# Mutating a minibinder against UPF0102 protein EAX62_08710

The target is UPF0102 protein EAX62_08710 from Propionibacteriaceae. Its site spans strands, a helix and adjoining loops, mixing hydrophobic and charged side chains.

Target sequence: MAINQRAAALGVHGEDIAAAHLETLGWRIIERNWRCPAGELDIIAWDEAARAIVFVEVKSRSSTAFGDPLEAITWRKQAKLRELATLWLRVTTPRVRNIRLDAMGVLLPRGGQPEVTHVRGIGA

Starting binder, 65 residues: MLSPVEILRNALIRWYRRQVRNYKRIRADPDNPLAALLTPESDEELEERMADILQEMLAIIEEQQ

The binder meets this site with two helices and the loop between them. All structures and changes in binding are computed, and none has been checked by experiment. Each variant mutates the baseline, the best binder so far.

## Ala11Ile

Q: What does isoleucine in place of Ala11 do?

A: It is predicted to be neutral, and the baseline stays. Alanine in the first helix has no stable target contact, and isoleucine only grazes target Pro37, apparently adding little.

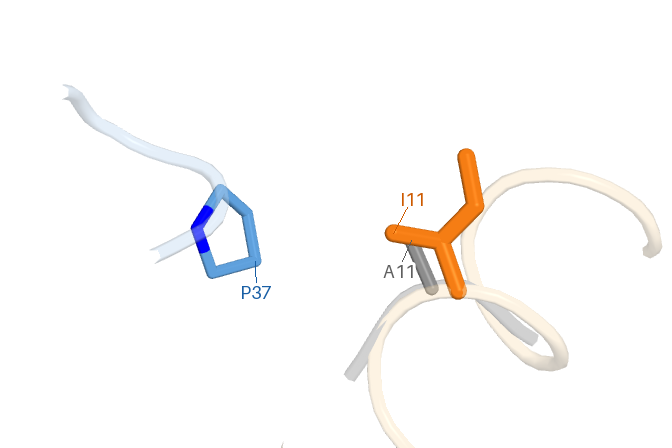
Isoleucine (orange) in place of Ala11 (gray), with target Pro37 (blue). Dashes in these pictures mark polar contacts in a single prediction; the text goes by what most predictions agree on, which may be fewer bonds.

## Thr39Ile

Q: How does isoleucine in place of Thr39 fare?

A: Computed binding is about the same, so the mutation is not kept. This loop position goes from brushing target Arg95 to packing against it, without evident benefit.

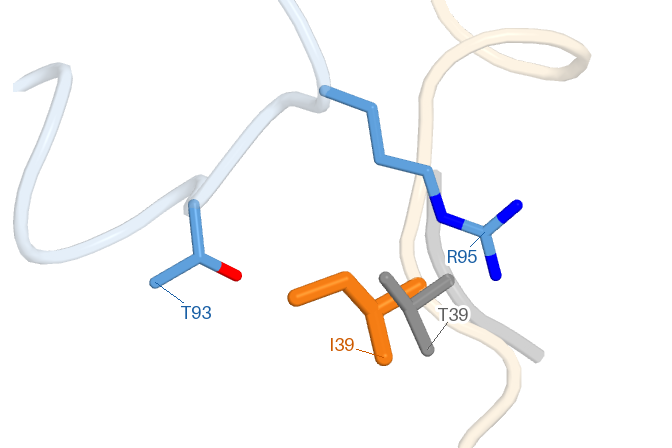
Isoleucine in place of Thr39, with target Thr93 and Arg95.

## Ala11Glu, Arg49Tyr

Q: What follows from glutamate in place of Ala11 and tyrosine in place of Arg49?

A: Predicted affinity is far lower, and both are dropped. Arg49, in the second helix, hydrogen-bonds to the backbone of target Val91. Losing that bond may matter, but the variant cannot be placed reliably on the target, so its contacts are unknown.

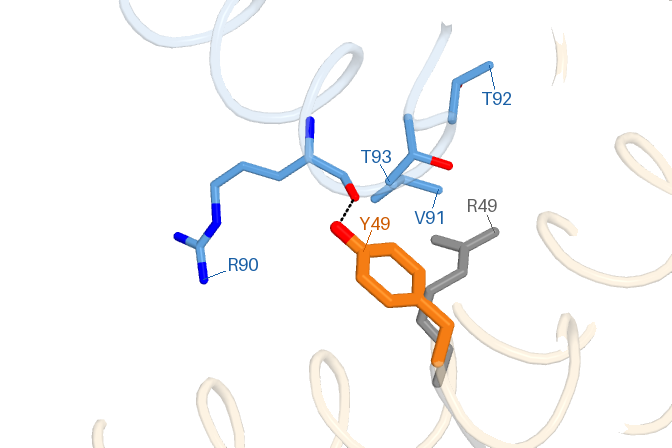
Tyrosine in place of Arg49, with target Arg90 through Thr93.

## Gln19Val, Leu34Val

Q: What about valine in place of both Gln19 and Leu34?

A: Computed binding goes down, and the baseline stands. Position 19, in the first helix, keeps target Val91 but loses its hydrogen bond and packing with target Trp34. Loop position 34 keeps target Ile30 but loses target Trp88 and Thr92. Valine may be too short at either position.

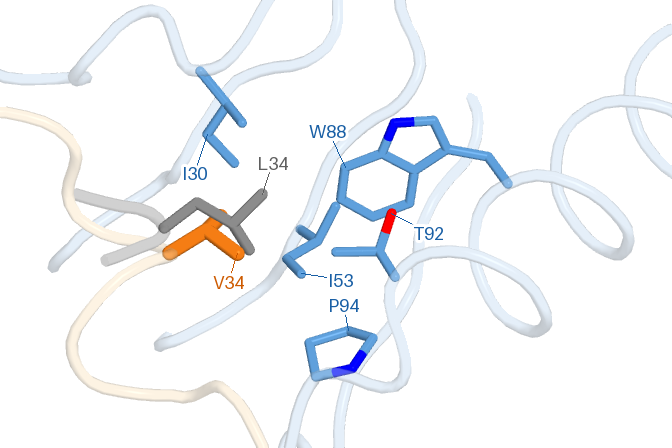
Valine in place of Leu34, with target Ile30, Trp88 and Thr92.

## Gln19Met, Ile60Glu

Q: How do methionine in place of Gln19 and glutamate in place of Ile60 fare?

A: They are predicted to be beneficial and enter the baseline. Methionine lies against target Trp34 without glutamine's hydrogen bond, suggesting that bond is dispensable. Position 60 in the second helix, previously without stable contact, now grazes the oppositely charged target Arg90. Either mutation could be responsible.

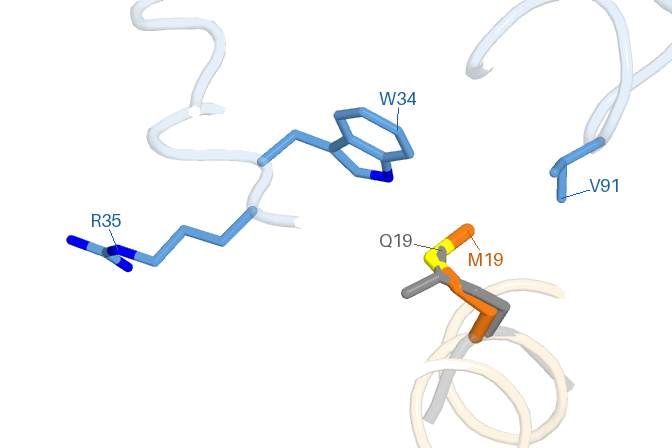
Methionine in place of Gln19, with target Trp34 and Val91.

## Trp15Asp, Leu38Ala

Q: What happens with aspartate in place of Trp15 and alanine in place of Leu38?

A: Predicted affinity hardly changes, and neither is kept. Trp15, in the first helix, contacts target Trp34, Cys36, Pro37, Leu87 and Val91 and bonds to the target's Arg35 backbone; aspartate retains only Pro37. The binder's loop gains hydrogen bonds to target Arg95 and Thr93, which may compensate, but the contacts do not fully explain this tolerance.

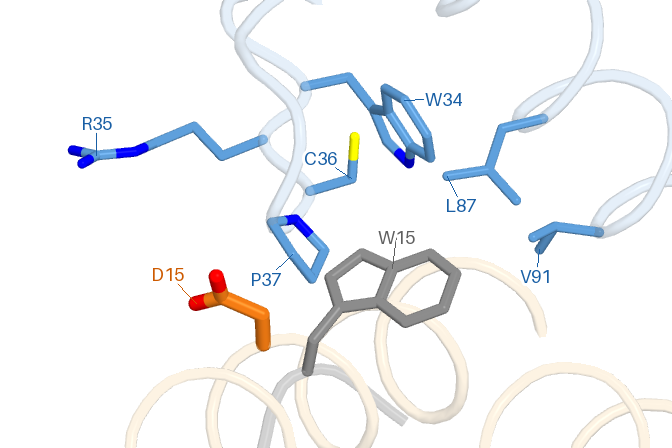
Aspartate in place of Trp15, with target Trp34, Pro37, Leu87 and Val91.

## Asn32His

Q: What does histidine in place of Asn32 do?

A: Computed binding goes up, making this the baseline. The loop residue trades a hydrogen bond to the backbone of target Ile30 for packing against that residue, which plausibly suits a ring. Binder Tyr23 also gains a hydrogen bond and packing with target Glu31, so some benefit may be indirect.

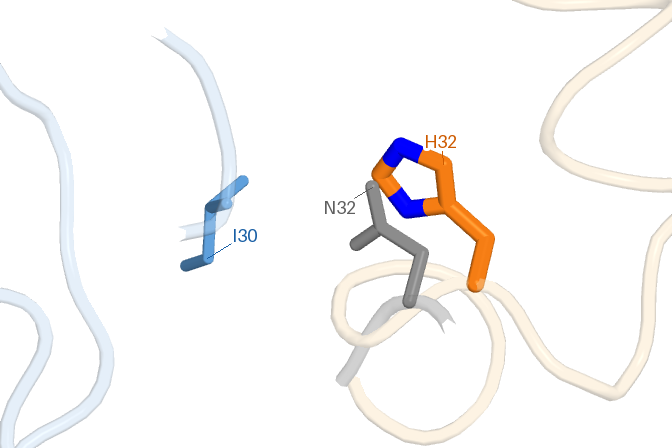
Histidine in place of Asn32, with target Ile30.

## Arg49Phe

Q: What is the effect of phenylalanine in place of Arg49?

A: It is predicted to be strongly deleterious and is discarded. The ring still rests on target Thr93 but cannot donate arginine's hydrogen bonds to the backbone of target Arg90 and Val91. Packing is lost elsewhere too, suggesting that those bonds help seat the binder.

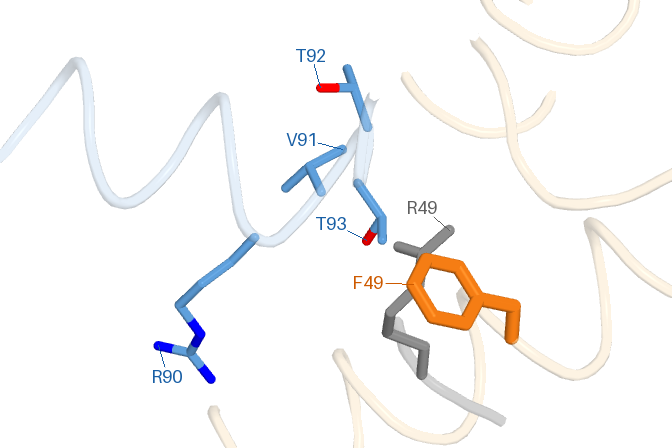
Phenylalanine in place of Arg49, with target Arg90 through Thr93.

## Leu38Glu, Leu46Asp

Q: What about glutamate in place of Leu38 and aspartate in place of Leu46?

A: Computed binding goes down sharply, and the baseline stays. Position 38 gives up packing with target Thr92 and only brushes target Arg95. Position 46 has no stable target contact either way, though aspartate, a poor helix former, might unsettle the second helix.

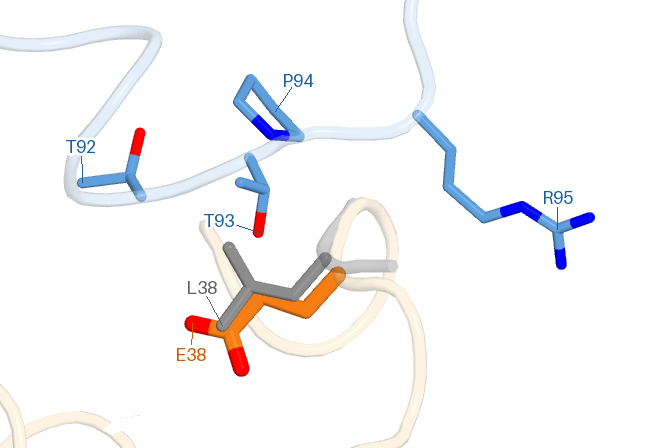
Glutamate in place of Leu38, with target Thr92 through Arg95.

## Leu12Phe, Met50Arg, Met57Asp

Q: What follows from phenylalanine in place of Leu12, arginine in place of Met50 and aspartate in place of Met57?

A: They are expected to reduce affinity greatly and are dropped. Positions 12 and 50 still meet target Pro37 and Val91, respectively. Arg50 adds a bond to that valine's backbone, and Asp57 exchanges a light touch on target Leu87 for a salt bridge with target Arg90. However, binder Tyr23 loses its bonds to target Glu31 and Trp34, and the new charges may be costly to bury.

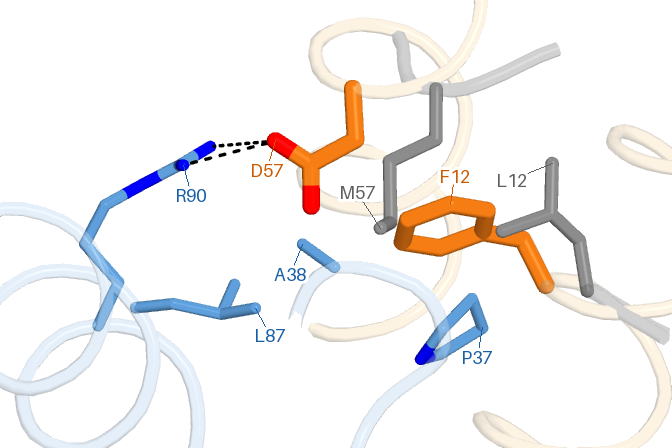
Phenylalanine in place of Leu12 and aspartate in place of Met57, with target Pro37, Leu87 and Arg90.

## Met1Ser, Leu12Pro, Asn22Lys

Q: How do serine in place of Met1, proline in place of Leu12 and lysine in place of Asn22 fare?

A: Predicted affinity is higher, and all three join the baseline. In the first helix, lysine forms a salt bridge with target Glu31 where asparagine had no stable contact, and proline keeps leucine's packing with target Pro37. Position 1 remains outside the interface. The bridge is a plausible cause, though not isolated.

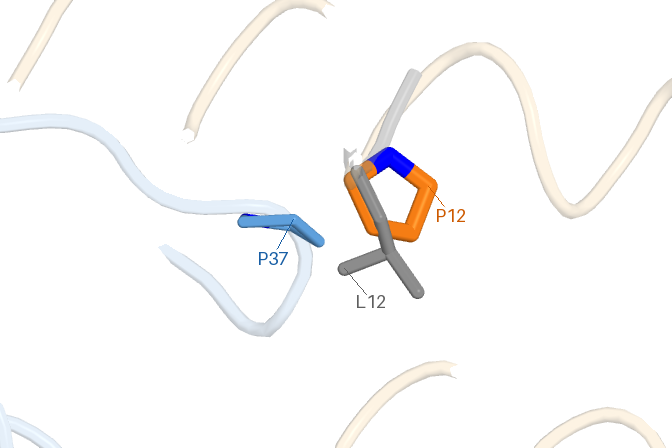
Proline in place of Leu12, with target Pro37.

## Trp15Leu, Tyr23Val

Q: What happens with leucine in place of Trp15 and valine in place of Tyr23?

A: Predicted affinity is much lower, so neither is kept. Of tryptophan's partners, leucine retains only target Pro37. Valine loses tyrosine's bonds to target Glu31 and Trp34 and scarcely reaches target Val91 and Thr92. Since an earlier variant tolerates losing Trp15, suspicion falls more on the loss of Tyr23.

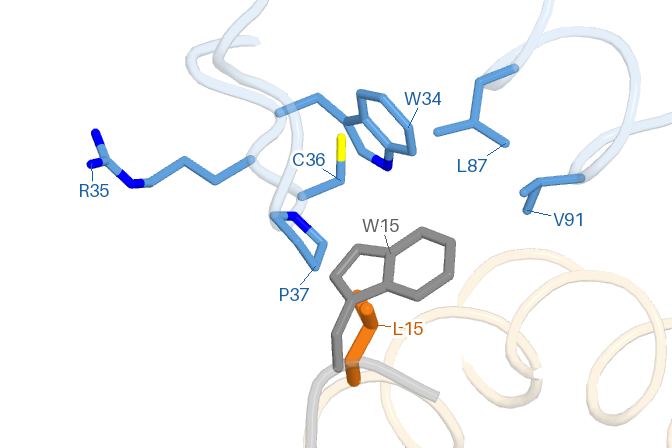
Leucine in place of Trp15, with target Trp34, Pro37, Leu87 and Val91.

## Pro12Gln, Leu38Lys, Thr39Arg

Q: What about glutamine in place of Pro12, lysine in place of Leu38 and arginine in place of Thr39?

A: The set is predicted to be neutral, leaving the baseline unchanged. Glutamine still meets target Pro37. Lysine replaces leucine's contacts with hydrogen bonds to target Thr92 and Thr93. Arginine loses threonine's bond to target Thr93 and lies against the like-charged target Arg95. Gains and losses may cancel.

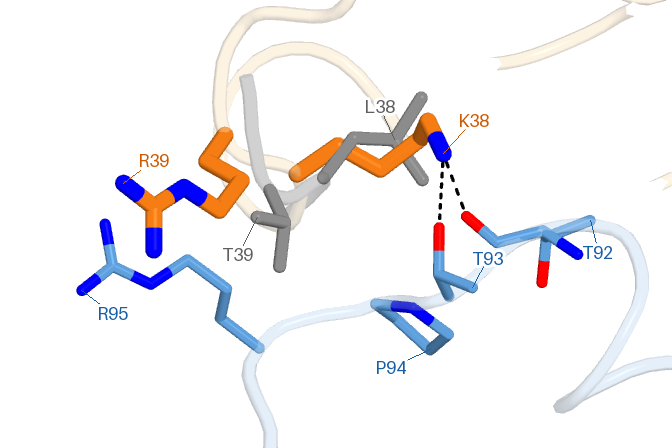
Lysine in place of Leu38 and arginine in place of Thr39, with target Thr92 through Arg95.

## Pro12Leu, Lys22Asn, Leu46Phe

Q: What follows from leucine in place of Pro12, asparagine in place of Lys22 and phenylalanine in place of Leu46?

A: Computed binding goes down, and the baseline holds. Position 12 still packs against target Pro37, and position 46 still grazes target Val91. The clearest change, and a likely contributor, is the lost salt bridge from position 22 to target Glu31.

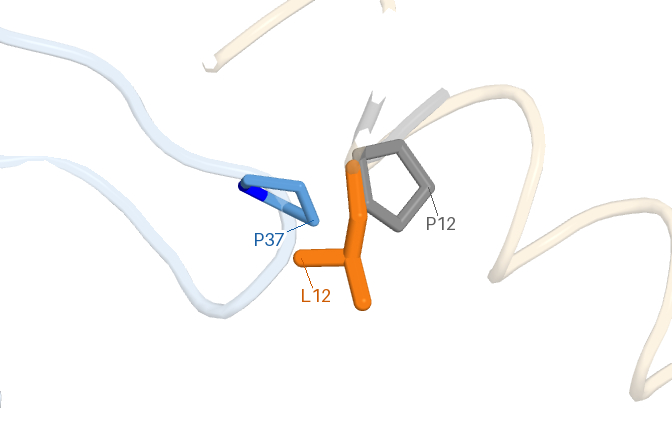
Leucine in place of Pro12, with target Pro37.

## Leu34Met, Leu37Ile, Ile53Thr

Q: How do methionine in place of Leu34, isoleucine in place of Leu37 and threonine in place of binder Ile53 fare?

A: They are predicted to be highly deleterious and are discarded. Methionine adds contact with target Glu31, and loop position 37 swaps target Trp46 for target Val96, while binder His32 and Pro33 leave target Ile30. In the second helix, the smaller, polar threonine loses isoleucine's packing with target Arg90 and Val91. Poorer fit in either region could explain the result.

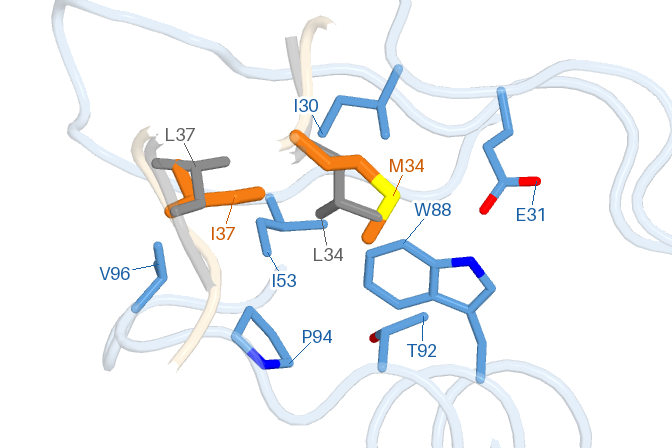
Isoleucine in place of Leu37 and methionine in place of Leu34, with target Ile30, Ile53, Trp88 and Val96.

## Lys22Asn, His32Asn, Glu60Ile

Q: What happens with asparagine in place of both Lys22 and His32, and isoleucine in place of Glu60?

A: These reversions are expected to reduce affinity sharply and are not kept. The salt bridge to target Glu31 disappears, as do binder Tyr23's contacts with that residue. Position 32 returns from packing against target Ile30 to bonding with its backbone. Position 60 has no stable contact either way, so the other two seem likelier causes.

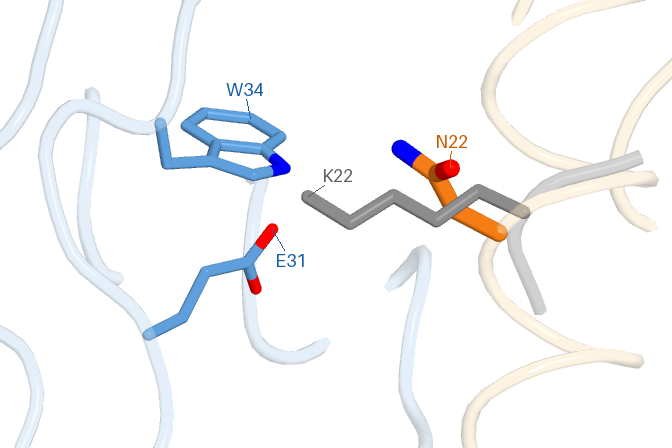
Asparagine in place of Lys22, with target Glu31 and Trp34.

## The final design and what the target favors

The best design is the variant that introduces Ser1, Pro12 and Lys22, carrying forward Met19, His32 and Glu60. Its predicted affinity is far higher than the starting binder's, and its interface is modelled with confidence.

Final sequence: SLSPVEILRNAPIRWYRRMVRKYKRIRADPDHPLAALLTPESDEELEERMADILQEMLAEIEEQQ

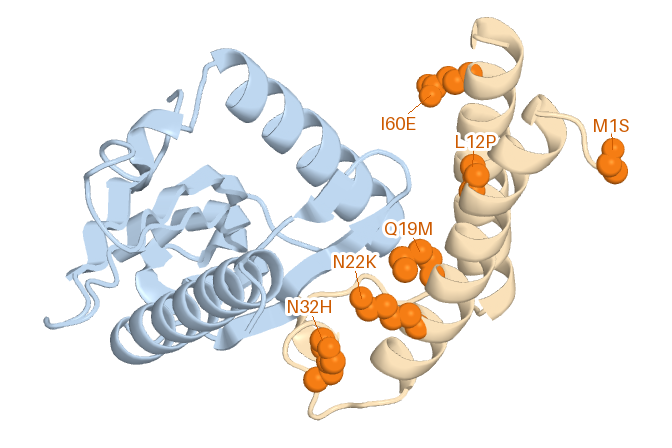
The final complex, with the target pale blue, the binder pale orange and side chains that differ from the start as orange spheres.

In the binder's first helix, the predictions favor methionine at 19 against target Trp34, with a positive charge at 22 and tyrosine at 23 engaging target Glu31, although this evidence comes from combined mutations. Binder Trp15 makes broad contact but is not shown to be essential, and various side chains at 12 reach target Pro37.

In the loop, they favor histidine at 32 against target Ile30, and leucines at 34 and 37 covering target Trp88, Trp46 and Ile53. In the second helix, they favor arginine at 49 donating hydrogen bonds to the target backbone, with nonpolar residues at 50, 53 and 57 around target Leu87 and Val91.

The predictions argue against an aromatic ring at 49 and, less certainly, against shortening 23 or 34 or placing polar or charged residues at 46, 50, 53 and 57. An added contact alone does not ensure higher predicted affinity.